Biochemist: The target is the zebrafish UPF0538 protein C2orf76 homolog: MMCDRAVLTVRLVRSFEHRNFKPLVFKDVNLDQTVDEFISFVKQDISVRAGLPPPFRKFDYDTLKIIHQAHGAKTNELVMSLEDDEKLILREGCRLRACGVANETELAFFKMTDYIKFKADPHSEW

The starting binder is a nanobody, numbered sequentially along its chain: QVQLVESGGGLVQAGGSLRLSCAASGFTVGKNLMGWYRQAPGKQRELVAAIDSLGNVVYADFVEGRFTISRGNAKNTVYLQMNSLSVEDTAVYYCATWTFSPDGRADTYWGQGTQVTVSS

Structure prediction before any mutation:
Amino acid sequence: MMCDRAVLTVRLVRSFEHRNFKPLVFKDVNLDQTVDEFISFVKQDISVRAGLPPPFRKFDYDTLKIIHQAHGAKTNELVMSLEDDEKLILREGCRLRACGVANETELAFFKMTDYIKFKADPHSEW
Amino acid sequence: QVQLVESGGGLVQAGGSLRLSCAASGFTVGKNLMGWYRQAPGKQRELVAAIDSLGNVVYADFVEGRFTISRGNAKNTVYLQMNSLSVEDTAVYYCATWTFSPDGRADTYWGQGTQVTVSS
């Protein structure tokens, strides 16, 4: 019986197209909570967090995905694979640990409809 | 290897309905992002609807609740049910899928398209 407390990085994605990202660090995260509980906690934190620009506060983030660094990626960039959604998107009702979240896991937090539109629009970069 | 074949287009009266089908081979529809695009004469190709491997759907704003994307995984087919059609919906409709490499690059695969013509 082990009480795991984790440090997680949650990268808020305000826009995939414009690459508007903000990393947040959460300490002492209980990995045995559900994805829904963690999403609620993060959204509450966003609403009151000092120093977070307003566009990042008033956005309907709904989806968490585990970030794996893409091969050859540079430091300090959000490099999220557009593959493996079935494995890496955290499922509702799942516990964080059961979804593959561990200490020092990085997660992207975004609006699913924005993600799908970004993936489906090959001309988004003009 | 990858093939997408659209069908179900045709001539329809304004206010009518059509159901487009996109039969896929060379990959599994249920494991990939699938989409419908359209291109009217003199216009840029635009996204109509998409459905991902998890069953999440998105629609372009101009759809206004009139179209529904779905898939039949047993038939490896994606569908677009189009209701309440108007002349502005006249276009060639394309089925599409995407592959995403580990380095984040994407390739788009298109069908040949099916013509939808809405008469007043």

Structural biologist: All structures and binding effects here are computed, and would need experiments to confirm them.

Biochemist: Might a binder with Ala50Met and Phe100Tyr be expected to bind more poorly?

Structural biologist: Yes, far poorer binding is expected. Binder Ala50 in CDR2 grazes target Ile116 and Ala120, while Phe100 in CDR3 rests against target Leu82, Glu83 and Lys119. The candidate cannot be placed reliably. Methionine may crowd the site, or the new hydroxyl may fit badly.

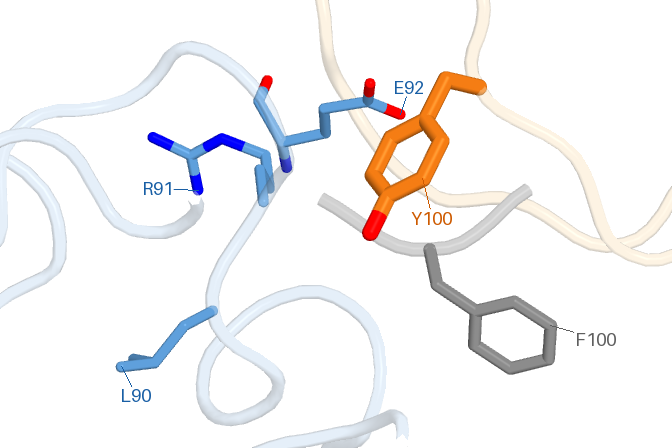
Phe100Tyr near target Leu90, Arg91 and Glu92, with the old binder overlaid on the new pose, the old side chain gray, the new orange and target residues blue. Dashes in these pictures mark polar contacts in a single prediction; only those that persist from model to model count as bonds in the text.

Biochemist: Does Ser53Lys make the binder less effective?

Structural biologist: Yes, it is predicted to be less effective. Binder Ser53 sits against target Glu86. Lysine might seem suited to that acid, but no dependable binding arrangement emerges, perhaps because the position needs something small.

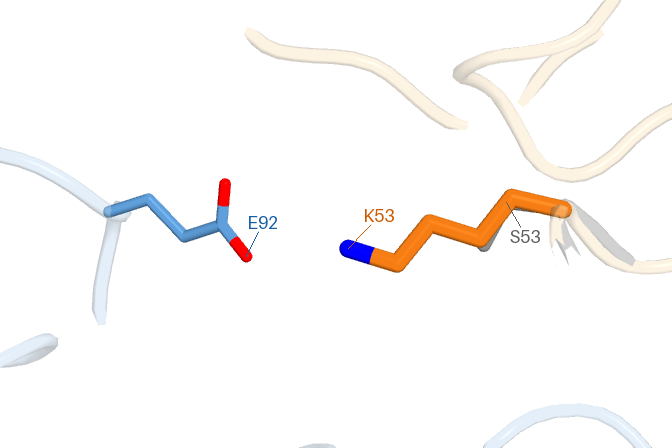
Ser53Lys near target Glu92, with the old binder overlaid on the new pose.

Biochemist: What do Leu33Phe, Val58Ala and Thr99Arg do to the interaction?

Structural biologist: They are predicted to loosen it. Binder Leu33 contacts target Lys119 and Ala120, Val58 lies on the target helix at Thr113, Ile116 and Lys117, and Thr99 has no lasting partner. The candidate's placement is uncertain, and no single substitution can be blamed.

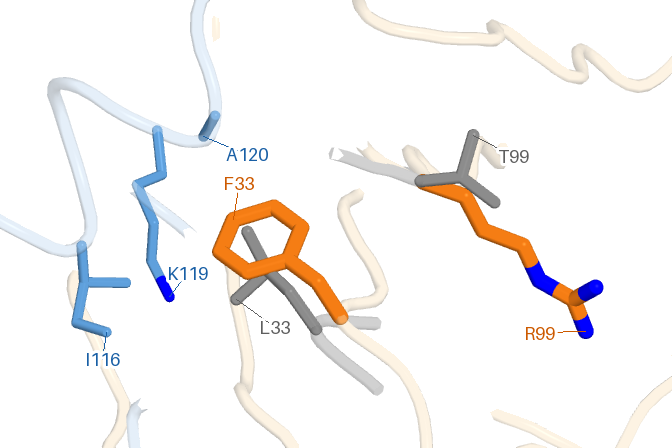
Leu33Phe and Thr99Arg with target Ile116, Lys119 and Ala120.

Biochemist: How does Leu33Phe with Pro102Arg compare with the running best?

Structural biologist: It far outperforms it in predicted affinity and becomes the running best. Binder Phe33 in CDR1 keeps the contact with target Ala120 but drops Lys119. Arg102 leans on target His71, where proline only skims Ala70 and Glu83. Elsewhere, binder Asp61 gains a salt bridge to target Lys117, and binder Arg45 and Trp98 gain hydrogen bonds to target His123 and Lys119, respectively. The pair may seat the whole interface better.

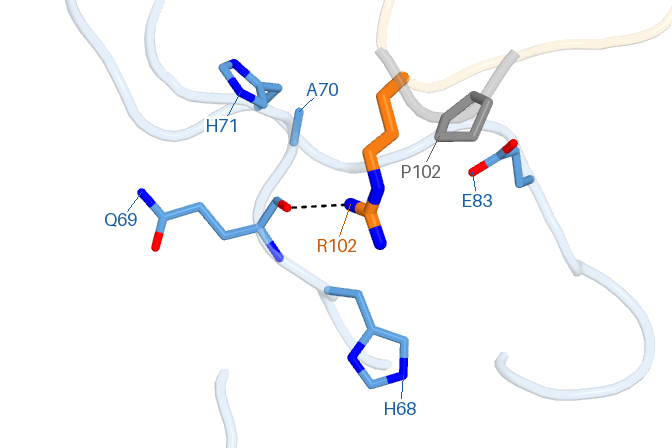
Pro102Arg with target His68, Ala70, His71 and Glu83.

Biochemist: True or false: adding Val58Ala, Trp98Lys and Ser101Tyr leaves the binder equally sticky?

Structural biologist: False; it should be stickier, and all three carry forward. Binder Ala58 retains target Thr113 and Ile116 but loses Lys117. Lys98 lies along target Lys119 and Ala120, hydrogen bonding to the Ala120 backbone, whereas tryptophan bonds to that of Lys119. Tyr101, like serine, hardly reaches target Glu83. Binder Phe33 gains helix packing while Arg45 loses its hydrogen bond, and the credit cannot be divided.

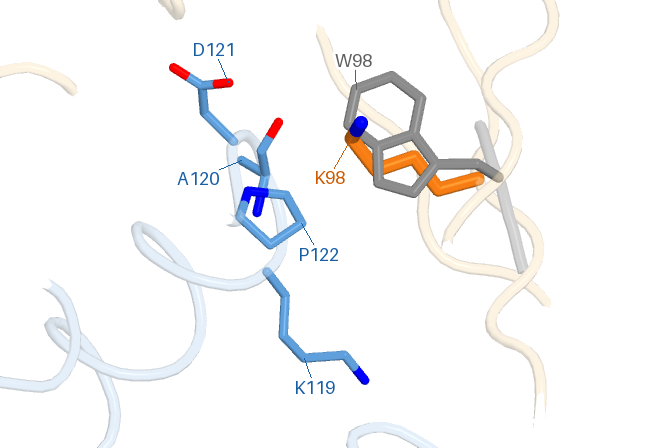
Trp98Lys with target Lys119, Ala120 and Pro122.

Biochemist: Claim: the Ala106Ile candidate and the running best bind about equally. True or false?

Structural biologist: False; modelled binding is slightly better, so Ile106 stays. The binder's alanine scarcely reaches target Pro122, while isoleucine settles against its ring, plausibly burying more nonpolar surface. Binder Phe100 also picks up target Glu83.

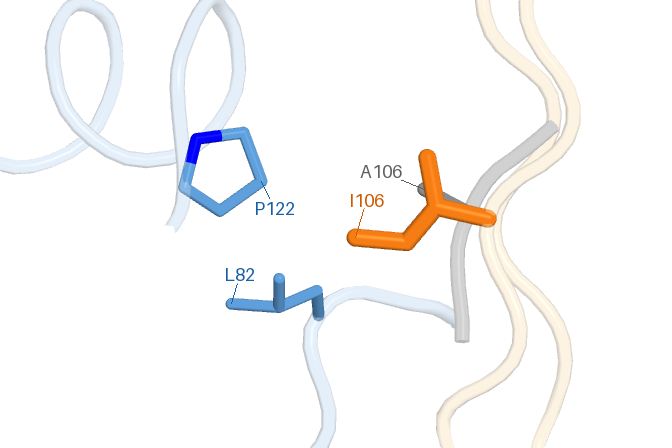
Ala106Ile with target Leu82 and Pro122.

Biochemist: Might Asp52Tyr with Tyr59Gln be expected to bind more poorly?

Structural biologist: Yes, much poorer binding is expected, with no trustworthy placement. Binder Asp52 touches target Ile116 near the like-charged Asp85, and Tyr59 hydrogen bonds through its backbone to target Lys117. Glutamine could keep that bond, so tyrosine's bulk at 52 is a plausible but unproven cause.

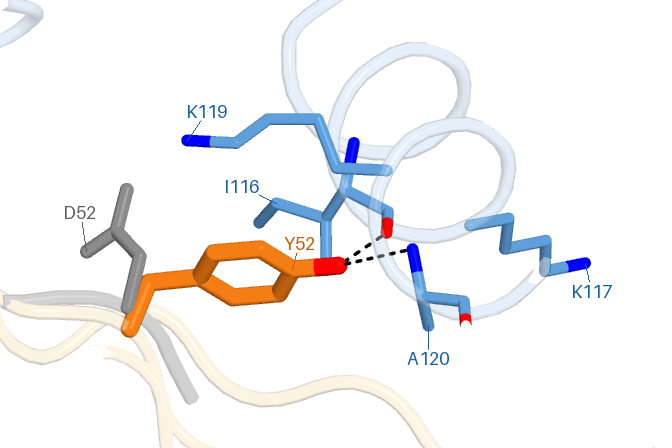
Asp52Tyr with target Ile116, Lys117, Lys119 and Ala120.

Biochemist: Does Gly30Ser render the binder less effective?

Structural biologist: No, it is predicted to be about equally effective. Neither residue at this CDR1 position makes a persistent target contact, and glycine stays.

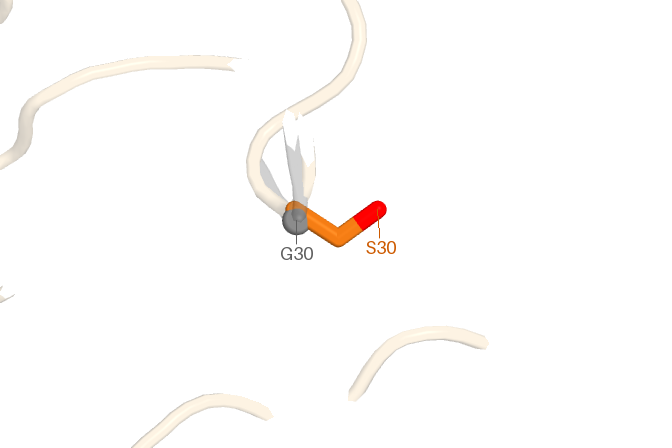
Gly30Ser, with no target residue near enough to draw.

Biochemist: Say what Arg102Pro does to the interaction.

Structural biologist: Nothing notable; the computed interaction holds. Binder Arg102 forms salt bridges with target Glu83 and Asp84 and a backbone hydrogen bond to Glu83, while proline merely rests against Glu83. Those bonds apparently add little, suggesting that Leu33Phe mattered more in the earlier pair. The running best keeps arginine.

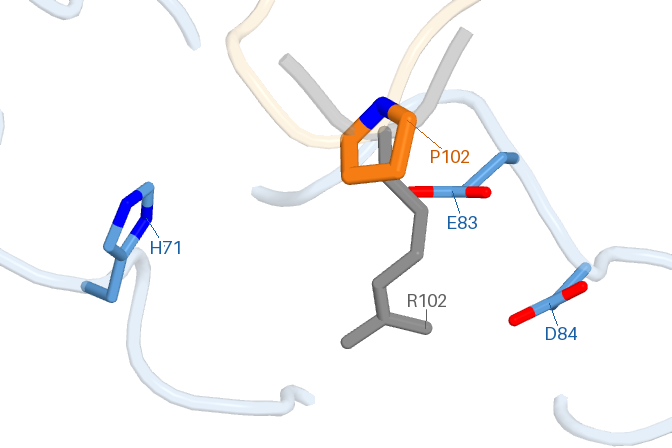
Arg102Pro with target His71, Glu83 and Asp84.

Biochemist: How does Ala58Tyr compare with the running best in affinity?

Structural biologist: It is predicted to match it closely, and alanine remains. Binder Tyr58 reaches target Lys117 as well as Thr113 and Ile116, but binder Tyr59 and Asp61 lose their bonds to that lysine. The gains and losses may cancel.

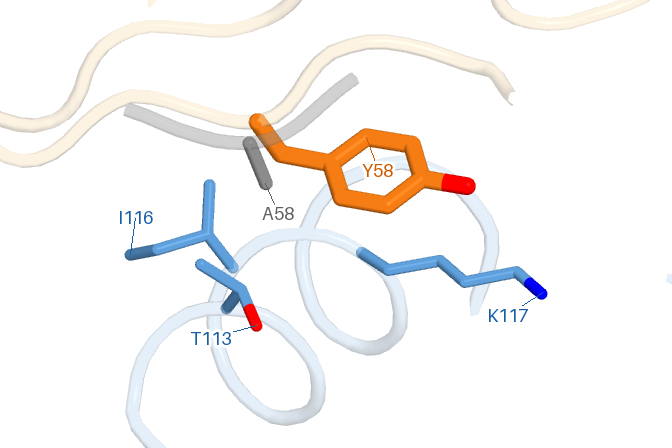
Ala58Tyr with target Thr113, Ile116 and Lys117.

Biochemist: With Leu54Lys and Arg102His, does the binder become less sticky?

Structural biologist: No, it should be about as sticky, and neither is kept. Binder Leu54 lies against target Asp85 and Glu86; lysine gives up that packing and approaches the like-charged target Arg91. His102 hydrogen bonds to target Glu83 without arginine's salt bridges. The contacts don't explain why these losses cost so little.

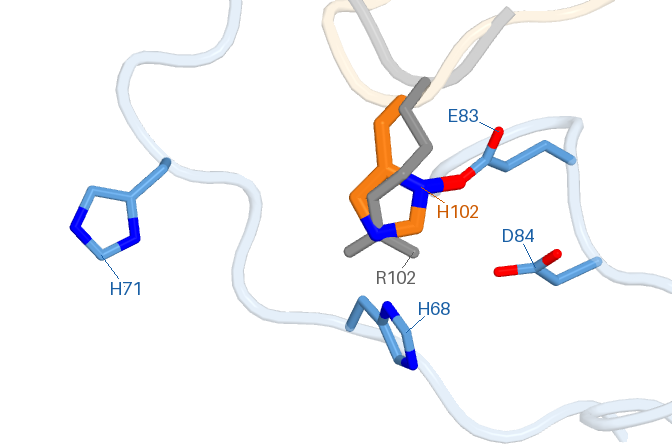
Arg102His with target His68, His71, Glu83 and Asp84.

Biochemist: Claim: the candidate with Phe33Asp and Asp52Ile binds about as well as the running best. True or false?

Structural biologist: False; it is predicted to bind better and becomes the running best. Binder Asp33 trades phenylalanine's helix packing for a salt bridge with target Lys119, though it sits near target Asp85. Ile52 removes a negative charge from beside that same acid and nestles against target Met112 and Ile116, which suit a hydrophobic partner. Either substitution, or both, could be responsible.

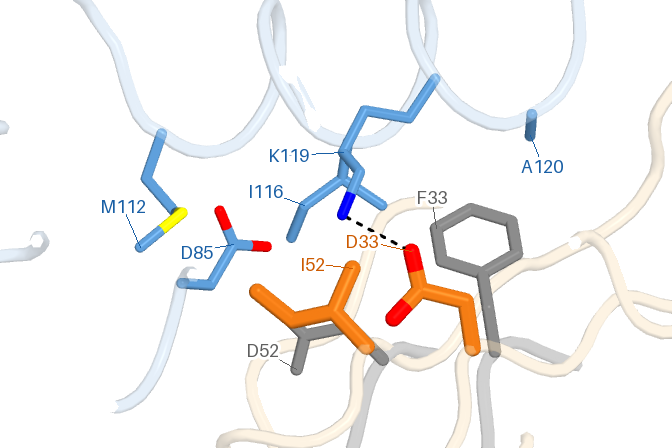
Phe33Asp and Asp52Ile with target Asp85, Met112, Ile116 and Lys119.

Biochemist: Might Leu54Asn be expected to bind more poorly?

Structural biologist: Yes, poorer binding is expected. Binder Leu54 now covers target Asp85, Glu86 and Ile89. Asparagine offers only a backbone hydrogen bond to Glu86, and binder Ile52 loses target Met112; new CDR3 contacts don't compensate. Since lysine is tolerated in an earlier pair, a longer hydrocarbon portion may be what matters.

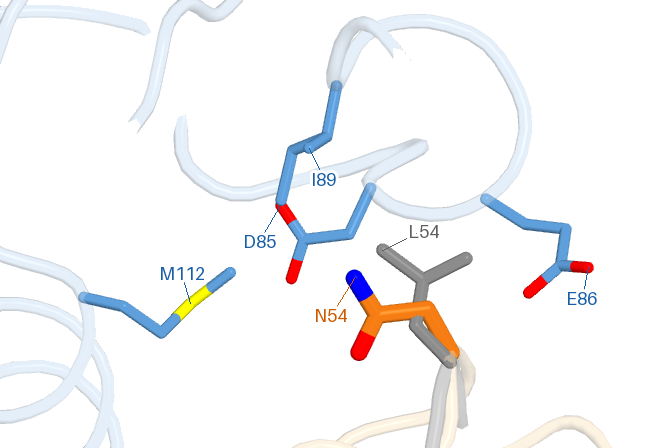
Leu54Asn with target Asp85, Glu86, Ile89 and Met112.

Biochemist: Does Asn56Phe make the binder less effective?

Structural biologist: No, computed binding is about equal, so asparagine stays. Both binder side chains touch target Met112, and the larger ring finds no additional partner.

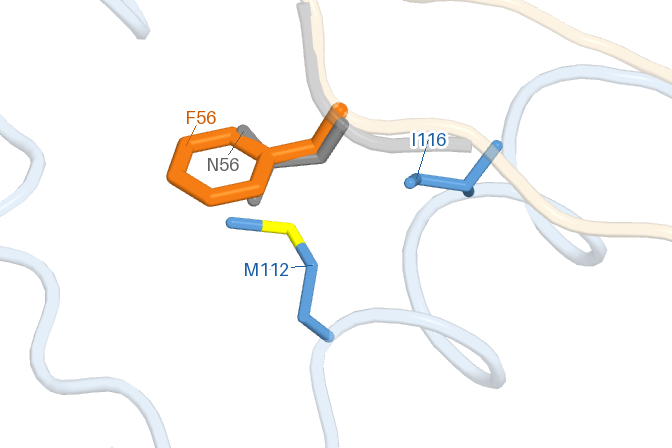
Asn56Phe with target Met112 and Ile116.

Biochemist: What does Arg102Thr do to the interaction?

Structural biologist: Very little; it is predicted to hold. Binder Arg102 now hydrogen bonds to target His68, touches Glu83 and pairs with Asp84. Threonine replaces these with a backbone hydrogen bond to Glu83. Arginine stays, though competition from water may make its polar contacts worth little.

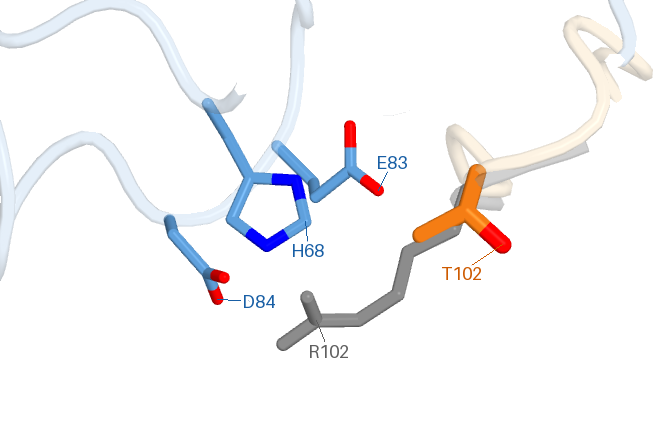
Arg102Thr with target His68, Glu83 and Asp84.

Biochemist: How does Tyr59Phe with Arg102Lys compare with the running best?

Structural biologist: Its modelled affinity is a close match, and neither is adopted. Binder residue 59 bonds to target Lys117 through its backbone, which needs no hydroxyl. Lys102 loses target His68 but preserves the positive charge, bridging to Glu83 and Asp84.

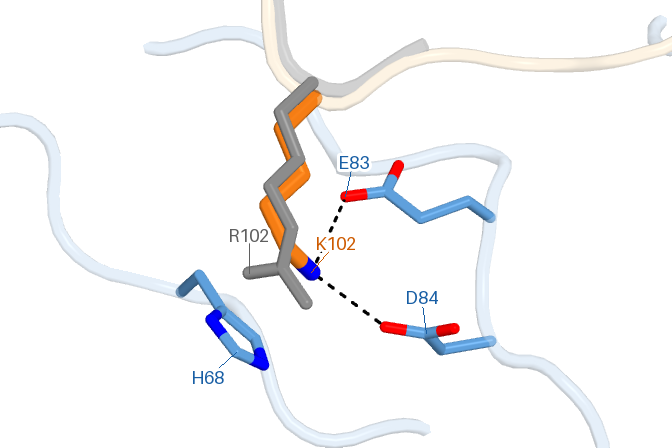
Arg102Lys with target His68, Glu83 and Asp84.

Biochemist: With Ser53Trp and Ala58Leu, does the binder become less sticky?

Structural biologist: Yes, far less sticky in the prediction. Binder Trp53 presses on target Glu86, which serine now only brushes, and neighbouring Leu54 loses target Asp85 and Glu86. Leu58 meets the same helix residues as alanine. Since 58 tolerates tyrosine and 53 fares badly with lysine, tryptophan's bulk is the likelier cause.

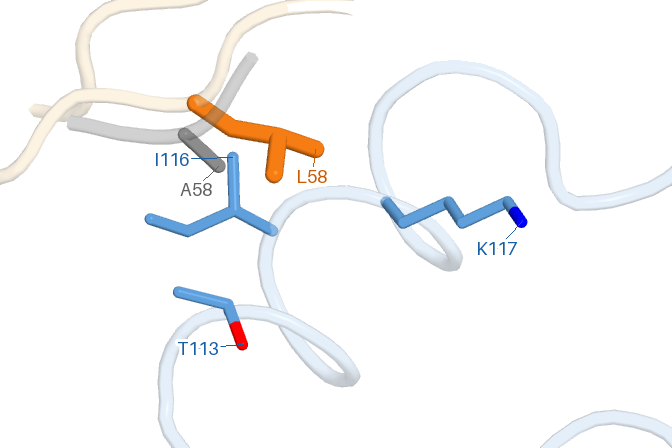
Ala58Leu with target Thr113, Ile116 and Lys117.

Biochemist: Claim: Tyr59Glu with Arg102Asn binds about as well as the running best. True or false?

Structural biologist: True, as predicted, and the running best stands. Binder Glu59 keeps the backbone bond to target Lys117. Asn102 replaces arginine's contacts with backbone hydrogen bonds to target His71 and Glu83. Reliance on the backbone may explain the tolerance.

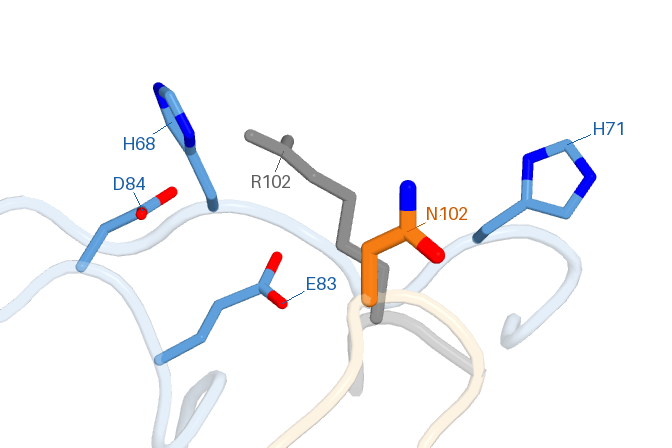
Arg102Asn with target His68, His71, Glu83 and Asp84.

Biochemist: Might Asn56Ile be expected to bind more poorly?

Structural biologist: Yes, slightly poorer binding is expected. Binder Ile56 reaches target Ile116 as well as Met112, but binder Ile52 loses Met112, and Phe100 and Ile106 lose target Glu83 and Pro122, respectively. As phenylalanine is tolerated, branching near the backbone may be the difficulty.

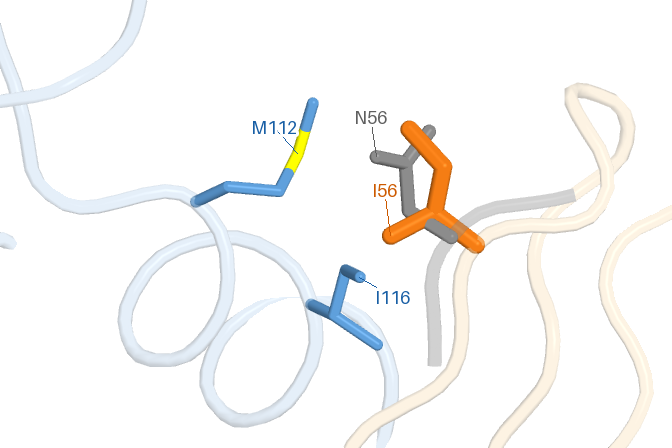
Asn56Ile with target Met112 and Ile116.

Biochemist: Which candidate is best overall?

Structural biologist: The one carrying Leu33Asp, Asp52Ile, Val58Ala, Trp98Lys, Ser101Tyr, Pro102Arg and Ala106Ile relative to the start. Its predicted binding is far better, and its interface is modelled with confidence.

Its sequence is: QVQLVESGGGLVQAGGSLRLSCAASGFTVGKNDMGWYRQAPGKQRELVAAIISLGNVAYADFVEGRFTISRGNAKNTVYLQMNSLSVEDTAVYYCATKTFYRDGRIDTYWGQGTQVTVSS

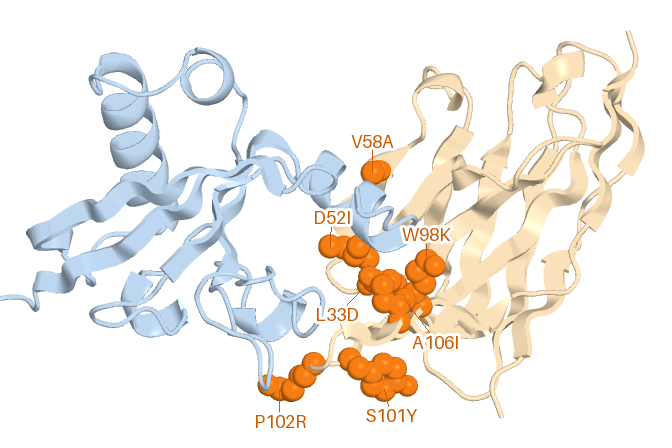
The whole final complex, with the target pale blue, the binder pale orange and side chains that differ from the start as orange spheres.

Biochemist: What does this target want from a binder?

Structural biologist: The predictions favor nonpolar packing along the target helix from Met112 to Ala120, with acids facing its lysines. Binder Tyr37, Leu47, Ile52, Ala58 and Lys98 supply packing, while Asp33 and Asp61 pair with target Lys119 and Lys117. Several of these arrive in combination, so their separate worth is uncertain. Around them, the favored binder puts Leu54 against target Asp85, Glu86 and Ile89, Phe100 against target Leu82, Glu83 and Lys119, and Ile106 on target Pro122.

Binder positions 30, 59 and 102 appear permissive, and extra salt bridges at 102 bring no clear gain. The predictions favor keeping Ser53 small and avoiding asparagine at 54 and, less strongly, isoleucine at 56. They also argue against pairing Met50 with Tyr100, or Tyr52 with Gln59.